The starting design is an antibody Fv set against a DUF86 domain-containing protein from Sulfuricurvum sp., with both chains gathered around a target loop and the helices beside it. Every structure and binding effect here is computed rather than measured.

Target: MSKRGELLFLQDILDSTEAIFEFTNGLSVDEFSANRLVYSATIREFEIIGEATIHLSDETLSKYDQIVWRDLKDFRNILIHEYFGVDSQIVYNTIKNDLPLLKNVVQKMIEDYS

Starting design: VH: QVQLQESGPGLVKPSETLSLTCTVSGGSVSSRGIELGWIRQPPGKGLEWIGSINYKEITLYNPSLKSRVTISVDTSKNQFSLKMNSMTAADTAVYYCARGEIIKYETSPGSKAQPLVYWGQGTLVTVSS VL: QSALTQPPSVSGAPGQRVAISCTGSSAKTLFDLYTHWYQQLPRTAPKLLIYGNSNRPSGVPDRFSGSQSGTSASLVITGLQPEDEADYFCQSLRISGIRLVFGTGTKVTVL

This is the structural model for those sequences.
Amino acid sequence: MSKRGELLFLQDILDSTEAIFEFTNGLSVDEFSANRLVYSATIREFEIIGEATIHLSDETLSKYDQIVWRDLKDFRNILIHEYFGVDSQIVYNTIKNDLPLLKNVVQKMIEDYS
Amino acid sequence: QVQLQESGPGLVKPSETLSLTCTVSGGSVSSRGIELGWIRQPPGKGLEWIGSINYKEITLYNPSLKSRVTISVDTSKNQFSLKMNSMTAADTAVYYCARGEIIKYETSPGSKAQPLVYWGQGTLVTVSS
Amino acid sequence: QSALTQPPSVSGAPGQRVAISCTGSSAKTLFDLYTHWYQQLPRTAPKLLIYGNSNRPSGVPDRFSGSQSGTSASLVITGLQPEDEADYFCQSLRISGIRLVFGTGTKVTVL
Repeated sequence: MSKRGELLFLQDILDSTEAIFEFTNGLSVDEFSANRLVYSATIREFEIIGEATIHLSDETLSKYDQIVWRDLKDFRNILIHEYFGVDSQIVYNTIKNDLPLLKNVVQKMIEDYS
Repeated sequence: QVQLQESGPGLVKPSETLSLTCTVSGGSVSSRGIELGWIRQPPGKGLEWIGSINYKEITLYNPSLKSRVTISVDTSKNQFSLKMNSMTAADTAVYYCARGEIIKYETSPGSKAQPLVYWGQGTLVTVSS
Repeated sequence: QSALTQPPSVSGAPGQRVAISCTGSSAKTLFDLYTHWYQQLPRTAPKLLIYGNSNRPSGVPDRFSGSQSGTSASLVITGLQPEDEADYFCQSLRISGIRLVFGTGTKVTVL
């Protein structure tokens, strides 16, 4: 688990987070929930975020405890294993309420590596 | 119509293993998008999720019980089972099997919920010497 | 433990409104839990009453309604009827650790 390798995974998280903001820009919760293309693309980006998070060391993640990193990993597992179903309103609320913090933290993590 | 029925012993001695089986009729235990679960309820108390197994046979367990619990599926008999080791008096409860199914929202076609739609009638398991 | 907290009991006269809260812990999470509700009549198995915070399955009267805000959910029964006397449980999916969590249960008594 190299420092250079972790930087690439952090960039993957940032890129996917920005993609989600682009896909959902200007949508209400009802519009998001009804748009299968946007919803499916957003879910795929969360899978990428969770996968990238798996490759970050506990040492790295522990320095940035503003983010519940386990939730990103566990959500990816739910999506991959098709477990319990996924409510689009929960996804939308996460995008609006929590994803901006993830973006800011990952940007700082990338800066701290440089 | 999907129906679930628990079967197994009603009395278990302390330290022994509980074995319960849930027989499913009117629906397959391997249908895409289903969740099969075990829930217990001590007399006069609330519901406690024991664990689940999905149609891909991936299991999840309540962390407080995980060391003692195994859930499995027998697709040829259309059944799923609970094995719980090292039973104590605190494990005396009604044991339910339940089946979660995907419900798609009519107004939000991308959204899904998987509540426990079908429940067995429950079987009382008493742990007593 | 991460049980969802409900009042142990609520009561009301026929025709009145009762509300049952279901409150999760304040632990940090990226995904808010949504809530299902189950009705358990005496000596019977639980029955699905509300799913996905606010949706009623076919056959559930519209006097039952649900809502969720933050870490708290609510079940409201309007026009309370004698047959509504039962135990009510909320249930959420906790994404952290991937587990189902039930509420502590609420007995509704019709006076």

H: and L: mark the binder's heavy and light chains, numbered sequentially, and target residues carry no prefix. The light chain covers the helical face, with L:Phe31 among Phe46, Phe75 and Ile90, and CDR-L3 along Asp71, Asp74 and Ile78. CDR-H2 meets His81, Glu82 and Tyr83, while CDR-H3 reaches Ser33, Asp87 and Ser88. Both chains close on Phe84 in the loop. Each variant is compared with the parent sequence, the best design up to that point.

With H:Lys56Arg/L:Asp32Ser/L:Tyr34Pro/L:Ile98Pro, the binder is predicted to hold the target far less firmly. No reliable pose emerges. H:Lys56 and L:Asp32 only graze the target in the parent, but L:Tyr34 lies against Asp87 and Ile90, and L:Ile98 against Asp74, Ile78, Tyr83 and Phe84. Prolines at these last two positions plausibly remove packing surface and distort the loops.

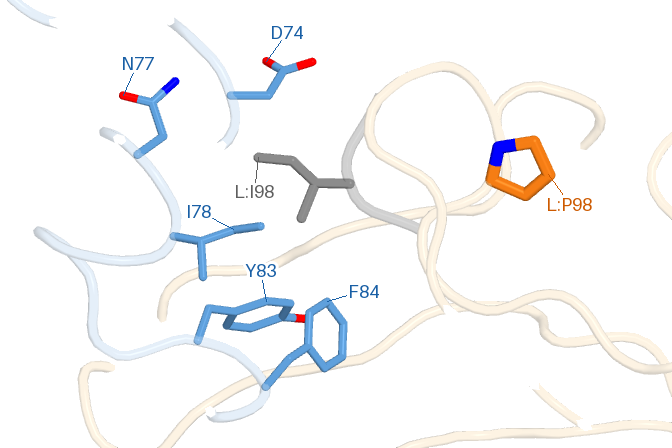
L:Ile98Pro is overlaid on the parent pose near Asp74, Ile78, Tyr83 and Phe84, with the old side chain gray, the new one orange and target residues blue. The close-ups each come from a single predicted structure, whose polar contacts are dashed; some don't hold up in repeat predictions, and the text doesn't count them.

In this model, H:Pro109Thr/L:Ile98Val appears to leave the binder worse at binding. The threonine only brushes Ala34, on which the proline rested. Valine keeps Asp74, Ile78 and Tyr83 but falls short of Phe84, and L:Ser96 loses its hydrogen bond to Asp71. Thinner packing at either substituted site could be responsible.

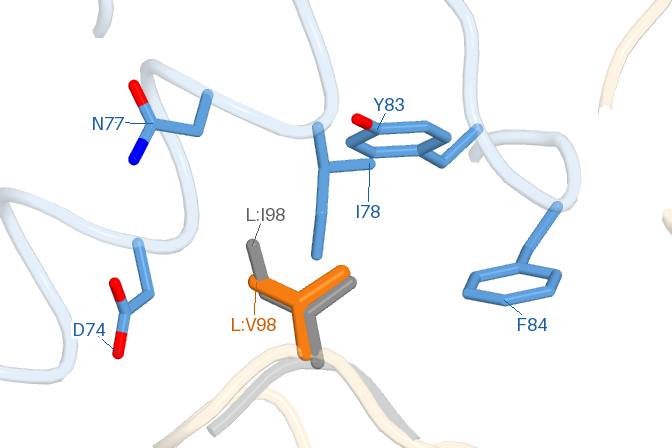
L:Ile98Val is shown with Asp74, Ile78, Tyr83 and Phe84.

In silico, H:Gly110Ile/L:Ser96Arg should lower affinity. Isoleucine adds packing on Ser33, Arg36 and Tyr39, and arginine turns the hydrogen bond to Asp71 into a salt bridge. H:Ser108 gains a bond to the Ser33 backbone, although H:Pro109 leaves Ala34. These mostly favorable contacts do not explain the result.

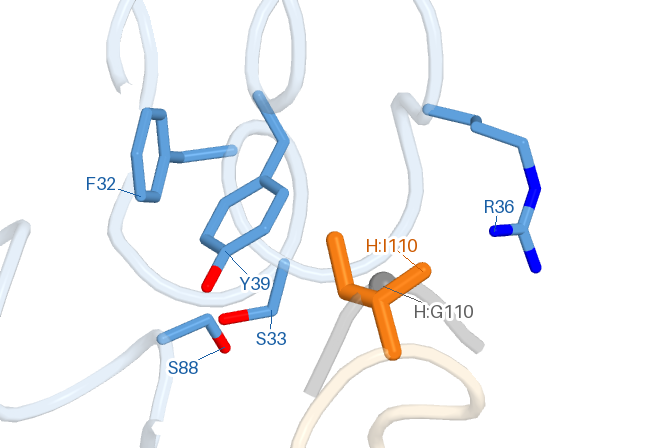
H:Gly110Ile is shown with Ser33, Arg36, Tyr39 and Ser88.

For H:Tyr55Val/H:Tyr105Trp/H:Ser111Tyr/L:Phe31Leu, predicted binding moves sharply downward, and the placement becomes uncertain. The replaced heavy-chain residues hydrogen-bonded to Glu82, Asp87 and Ser88, respectively. Leucine also offers less surface than phenylalanine to the patch around Phe46 and Phe75. With so much disturbed, no single cause can be picked out.

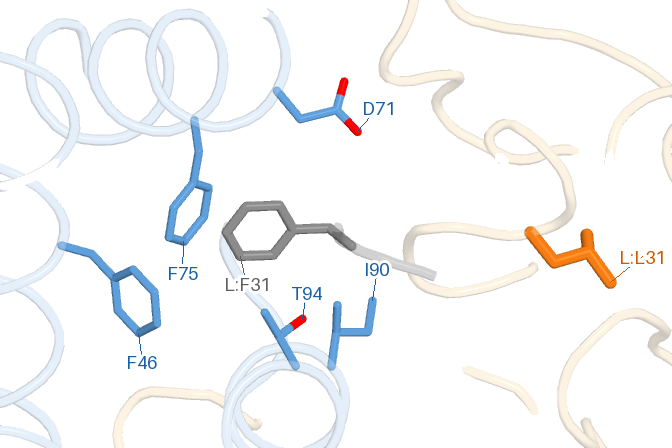
L:Phe31Leu is overlaid on the parent pose among Phe46, Phe75, Ile90 and Thr94.

H:Arg32Lys/H:Pro109Tyr likely disfavors complex formation. Lysine keeps the charge but not the arginine's salt bridge to Glu82, and tyrosine finds no lasting contact to replace the proline's with Ala34. The pose shifts, pulling H:Tyr105 off Asp87 and breaking the bond from H:Ser111 to the Ser88 backbone.

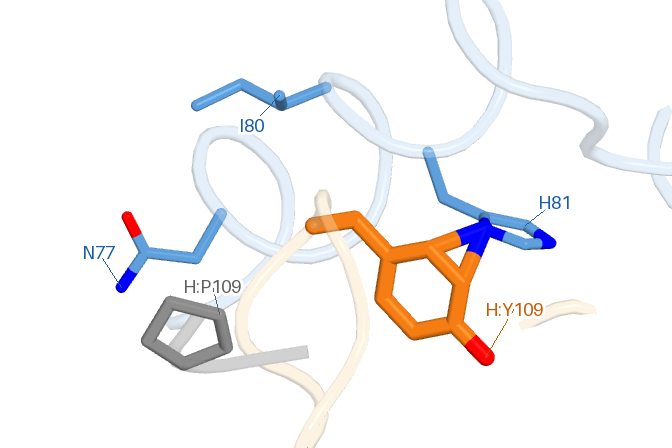
H:Pro109Tyr is shown with Asn77, Ile80 and His81, the parent binder overlaid on the variant's pose.

Set against the parent sequence, H:Ser111Asp/L:Ile98Asn is predicted to bind far more weakly. The model cannot settle on a pose. Aspartate replaces a serine bonded to Ser88 and brings negative charge near Asp87, while asparagine puts a polar amide where isoleucine met Ile78, Tyr83 and Phe84. Either could be costly.

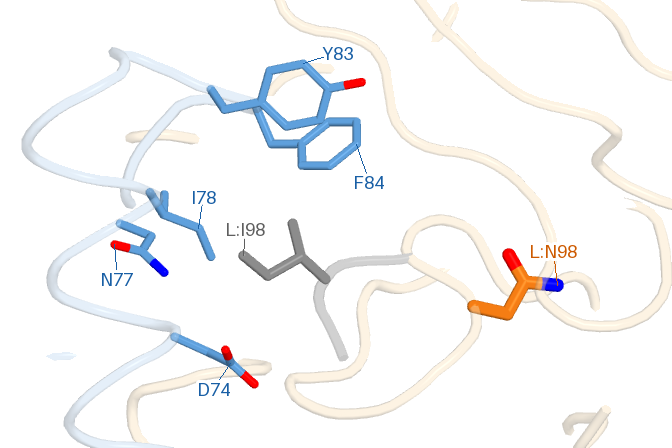
L:Ile98Asn is overlaid on the parent pose beside Ile78, Tyr83 and Phe84.

With L:Ser96Ala/L:Leu100Val, the modelled hold on the target is much weaker. Again there is no dependable pose. Alanine lacks the hydroxyl that bonded to Asp71, and valine has less reach than the leucine that touched Phe84. Even modest trimming of CDR-L3 seems risky.

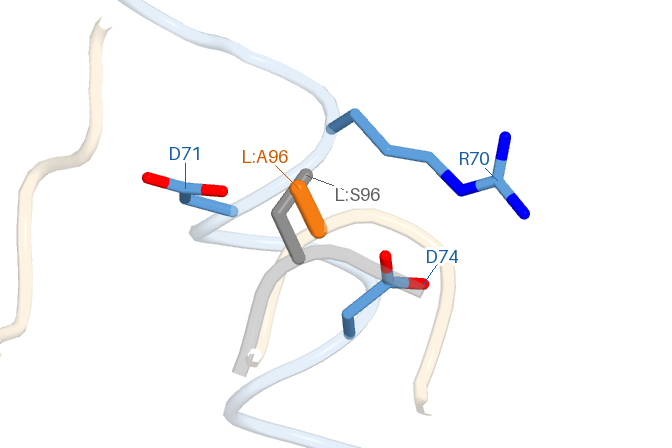
L:Ser96Ala is shown with Arg70, Asp71 and Asp74.

L:Asp32Pro/L:Leu33Met appears, in this model, to make the binder better at binding. Both positions merely skim Ile90 before and after, and L:Ser96 loses its bond to Asp71, so contacts do not account for the gain. Proline may stiffen CDR-L1, or removing a carboxylate may help against an acidic surface. This variant becomes the parent sequence.

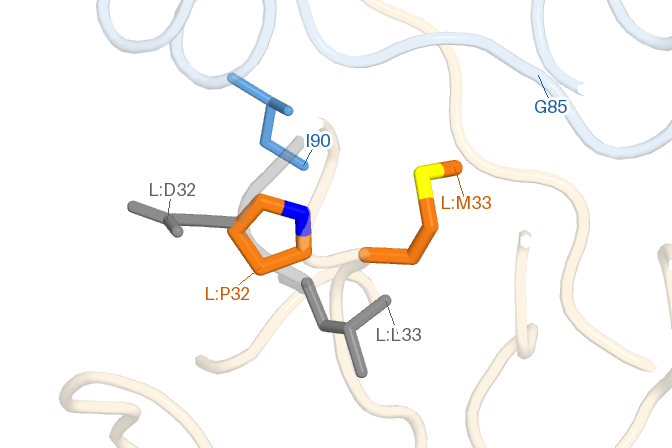
L:Asp32Pro/L:Leu33Met is shown with Gly85 and Ile90.

In silico, L:Pro32Trp/L:Ile98Tyr should lower affinity considerably. Tryptophan makes no more of Ile90 than proline did. Tyrosine keeps Asp74 and Ile78 but exchanges Tyr83 and Phe84 for Asn77, and L:Leu30 slips off Val68. New heavy-chain packing on Tyr83 and a restored L:Ser96 bond do not compensate. The ring may fit poorly in the space isoleucine filled.

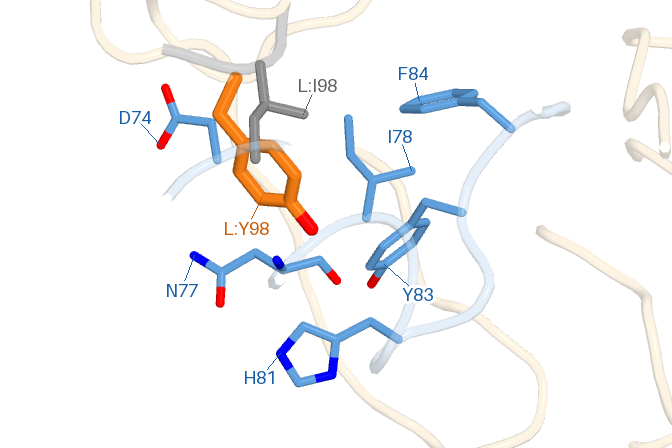
L:Ile98Tyr is shown with Asp74, Asn77, Ile78, Tyr83 and Phe84.

H:Pro109Thr/L:Ile95Asn sends predicted binding steeply downward. No convincing pose remains. The proline sat on Ala34, and the isoleucine on Asp71, Phe75 and Ile78. Asparagine is a poor chemical match for Phe75 and Ile78, though H:Pro109Thr appeared in an earlier losing variant and may share the blame.

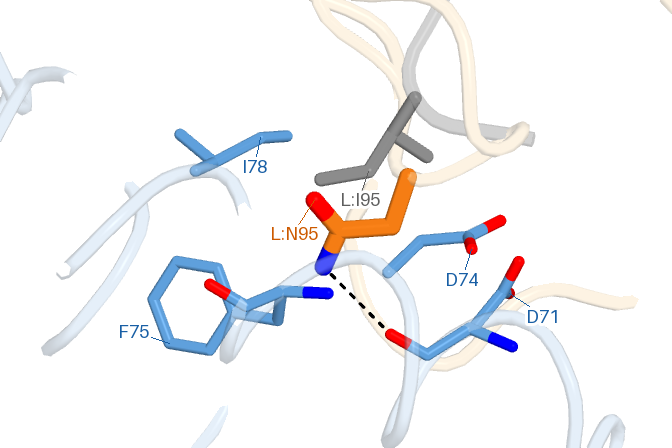
L:Ile95Asn is shown with Asp71, Asp74, Phe75 and Ile78.

H:Ile58Asn/H:Leu60Val likely favors complex formation. Asparagine preserves the packing on His81 and Tyr83 and adds a hydrogen bond to the His81 backbone, while valine still covers Tyr83 and Phe84. H:Asn54 gains a bond to the Glu82 backbone, H:Thr59 bonds to Tyr83, and H:Trp49 reaches Phe84. A closer fit of CDR-H2 seems to outweigh lost packing elsewhere, including L:Phe31 on Phe46 and L:Ile98 on Phe84. Both substitutions are carried forward.

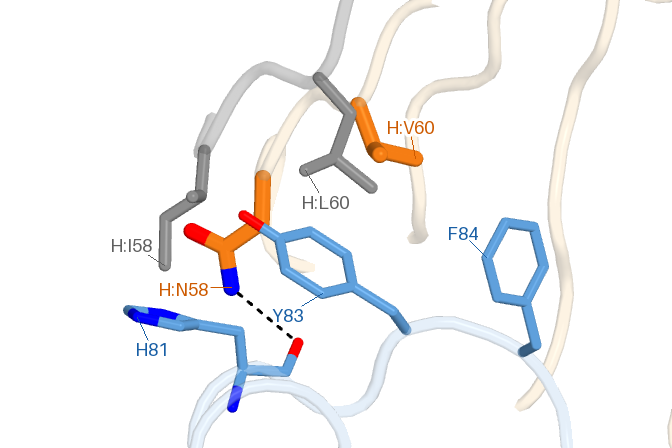
H:Ile58Asn/H:Leu60Val is shown with His81, Tyr83 and Phe84.

When H:Glu35Tyr/H:Ser108Val is compared with the parent sequence, its computed binding is superior. Tyrosine packs on Phe84 as glutamate did, and an aromatic ring is probably a better neighbor there than a carboxylate. Position 108 stays peripheral, brushing Gln89 instead of Ser33. L:Phe31 regains Phe46, L:Met33 settles on Ile90 and the H:Lys112 backbone bonds to Asp87, while the recent H:Trp49 and H:Thr59 contacts and the H:Tyr105 bond lapse. The pair is kept.

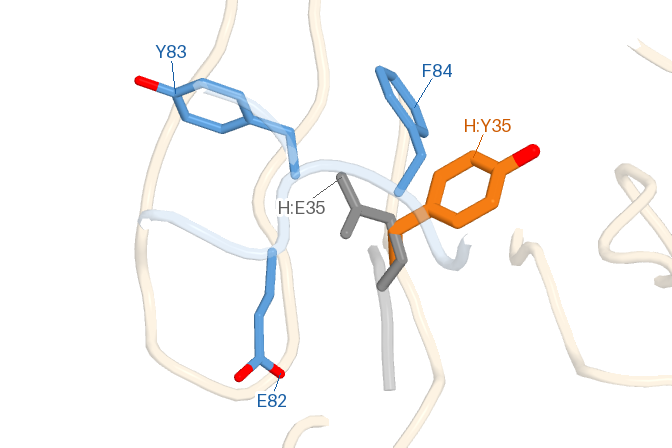
H:Glu35Tyr is shown with Glu82, Tyr83 and Phe84.

With H:Val60Phe/L:Gly97Gln, the binder is expected to grip the target far less firmly. Phenylalanine still touches Tyr83 and Phe84, glutamine retains the backbone bond to Asp74, and L:Ile95 even gains Ile78. The contacts leave the loss unexplained, although crowding at H:60 or backbone strain from replacing glycine is possible.

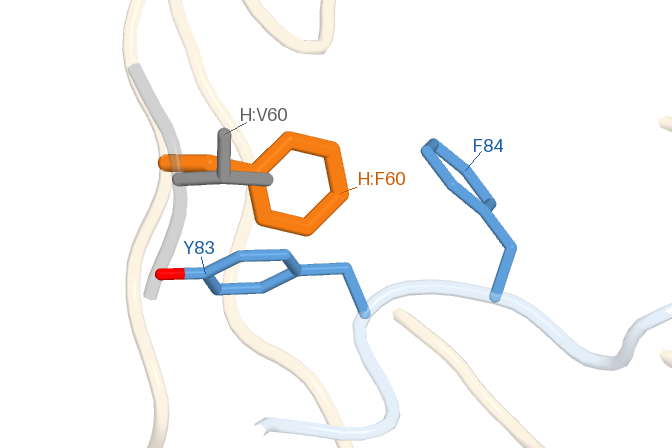
H:Val60Phe is shown with Tyr83 and Phe84.

In this model, H:Tyr35Arg/H:Tyr55Trp/L:Phe31Ala/L:Tyr34Phe leaves the binder much worse at binding. Its position on the target is unresolved. Arginine puts a charge beside Phe84, and alanine removes the ring that lay against Phe46 and Phe75. The other two substitutions delete hydroxyls that bonded to Glu82 and Asp87. Any of these could contribute.

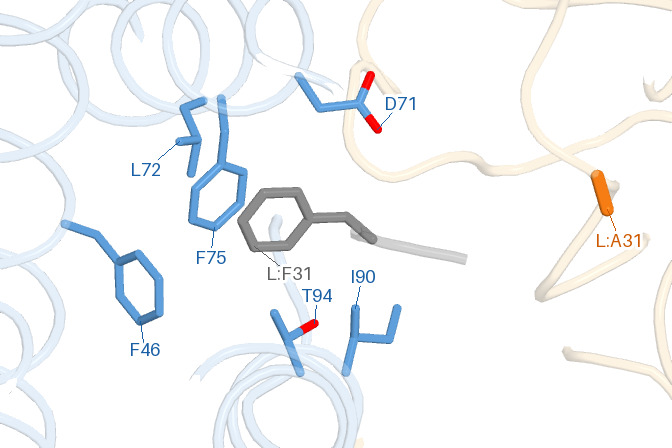
L:Phe31Ala is overlaid on the parent pose among Phe46, Leu72, Phe75 and Ile90.

In silico, H:Gly110Ser/H:Ser111Lys/L:Pro32Ile/L:Ile95Val should raise affinity. Where glycine hardly touched the target, H:Ser110 packs on Tyr39 and hydrogen-bonds to Ser88 and the Ser33 backbone. H:Lys111 trades the serine's bond to Gln89 for a salt bridge with Asp87 and packing on Ser33, and H:Tyr105 recovers Asp87. L:Val95 keeps Asp71, Asp74 and Phe75 and adds Ile78, while L:Ile32 remains marginal. The polar network on CDR-H3 is an attractive explanation, but no variant isolates it. All four enter the parent sequence.

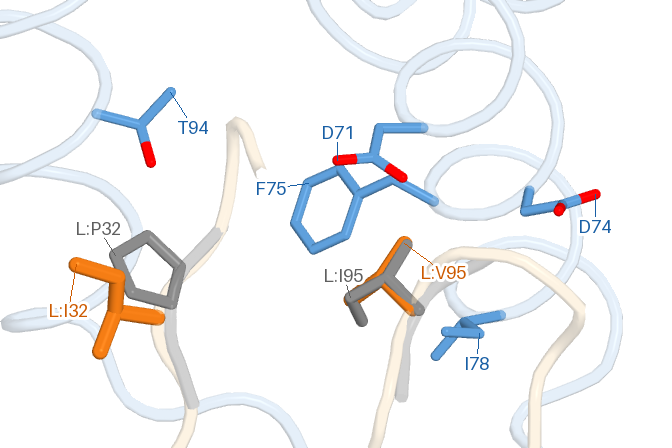
L:Pro32Ile/L:Ile95Val is shown with Asp71, Asp74, Phe75, Ile78 and Thr94.

For H:Asn54Asp/H:Lys56Ser, the predicted change in binding is strongly downward. Aspartate cannot donate the asparagine's hydrogen bonds to the His81 and Glu82 backbone and simply rests on Tyr83. Serine gives up the salt bridge that H:Lys56 now makes with Glu82, and H:Lys111 loses Asp87 too. Making CDR-H2 more negative beside a glutamate probably works against it.

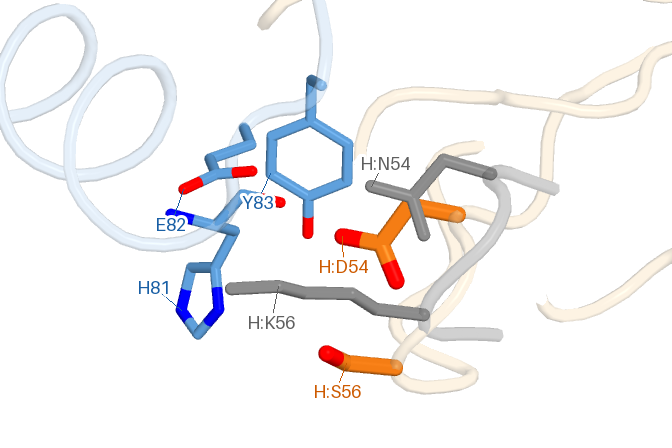
H:Asn54Asp/H:Lys56Ser is shown with His81, Glu82 and Tyr83.

H:Ser52Val/H:Tyr55Trp/H:Tyr105Val/L:Leu93Thr likely disfavors complex formation by a wide margin. H:Val52 gains packing on Phe84 and L:Thr93 maintains it, but the tyrosines' hydrogen bonds to Glu82 and Asp87 vanish. So do the H:Lys111 salt bridge and a bond from H:Ser110 to Ser88. The extra nonpolar contact apparently cannot offset these polar losses.

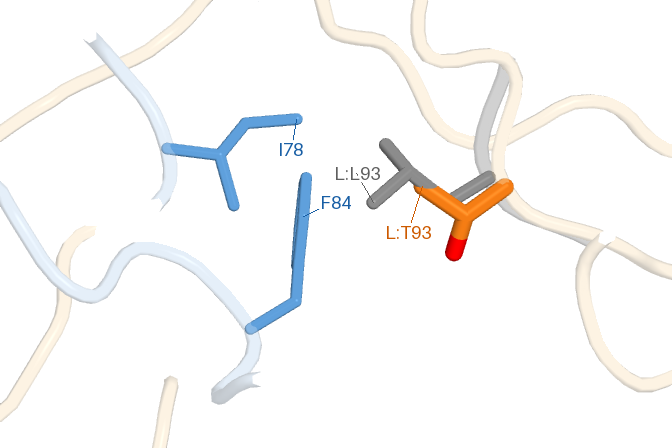
L:Leu93Thr is shown with Ile78 and Phe84.

The best design overall is therefore the one completed by H:Gly110Ser/H:Ser111Lys/L:Pro32Ile/L:Ile95Val, which also carries L:Leu33Met, H:Ile58Asn/H:Leu60Val and H:Glu35Tyr/H:Ser108Val. It is predicted to bind far better than the starting design, with a confidently modelled interface.

Final design: VH: QVQLQESGPGLVKPSETLSLTCTVSGGSVSSRGIYLGWIRQPPGKGLEWIGSINYKENTVYNPSLKSRVTISVDTSKNQFSLKMNSMTAADTAVYYCARGEIIKYETVPSKKAQPLVYWGQGTLVTVSS VL: QSALTQPPSVSGAPGQRVAISCTGSSAKTLFIMYTHWYQQLPRTAPKLLIYGNSNRPSGVPDRFSGSQSGTSASLVITGLQPEDEADYFCQSLRVSGIRLVFGTGTKVTVL

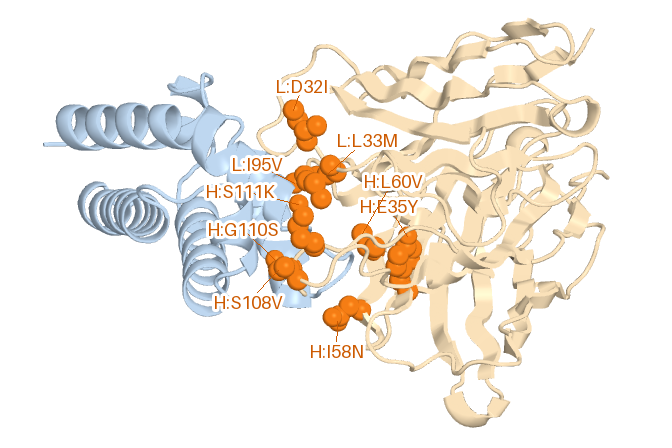
The final complex is shown with the target pale blue, the binder pale orange and side chains that differ from the start as orange spheres.

The predictions favor a binder that surrounds Tyr83 and Phe84 with well-fitted, largely nonpolar side chains: tyrosine at H:35, valine at H:60, leucines at L:93 and L:100, and isoleucine at L:98. On the helical face, they favor L:Leu30 against Val68 and Leu72, the L:Phe31 ring against Phe46 and Phe75, and a small branched hydrophobe at L:95, with glycine retained at L:97.

The polar rim appears to want hydrogen-bond donors and well-placed positive charge. Asparagines at H:54 and H:58 engage the target loop's backbone, H:Tyr55 and H:Lys56 meet Glu82, and H:Tyr105, H:Lys111 and L:Tyr34 meet Asp87. A small serine at H:110 links Ser33 and Ser88.

Since substitutions always came in groups, the cautions are inferences. The predictions argue against adding carboxylates near Glu82 or Asp87, removing the tyrosine hydroxyls that bond to them, shrinking L:Phe31, replacing H:Pro109 or L:Ile98, and putting a polar group at L:95 or a bulky ring at H:60.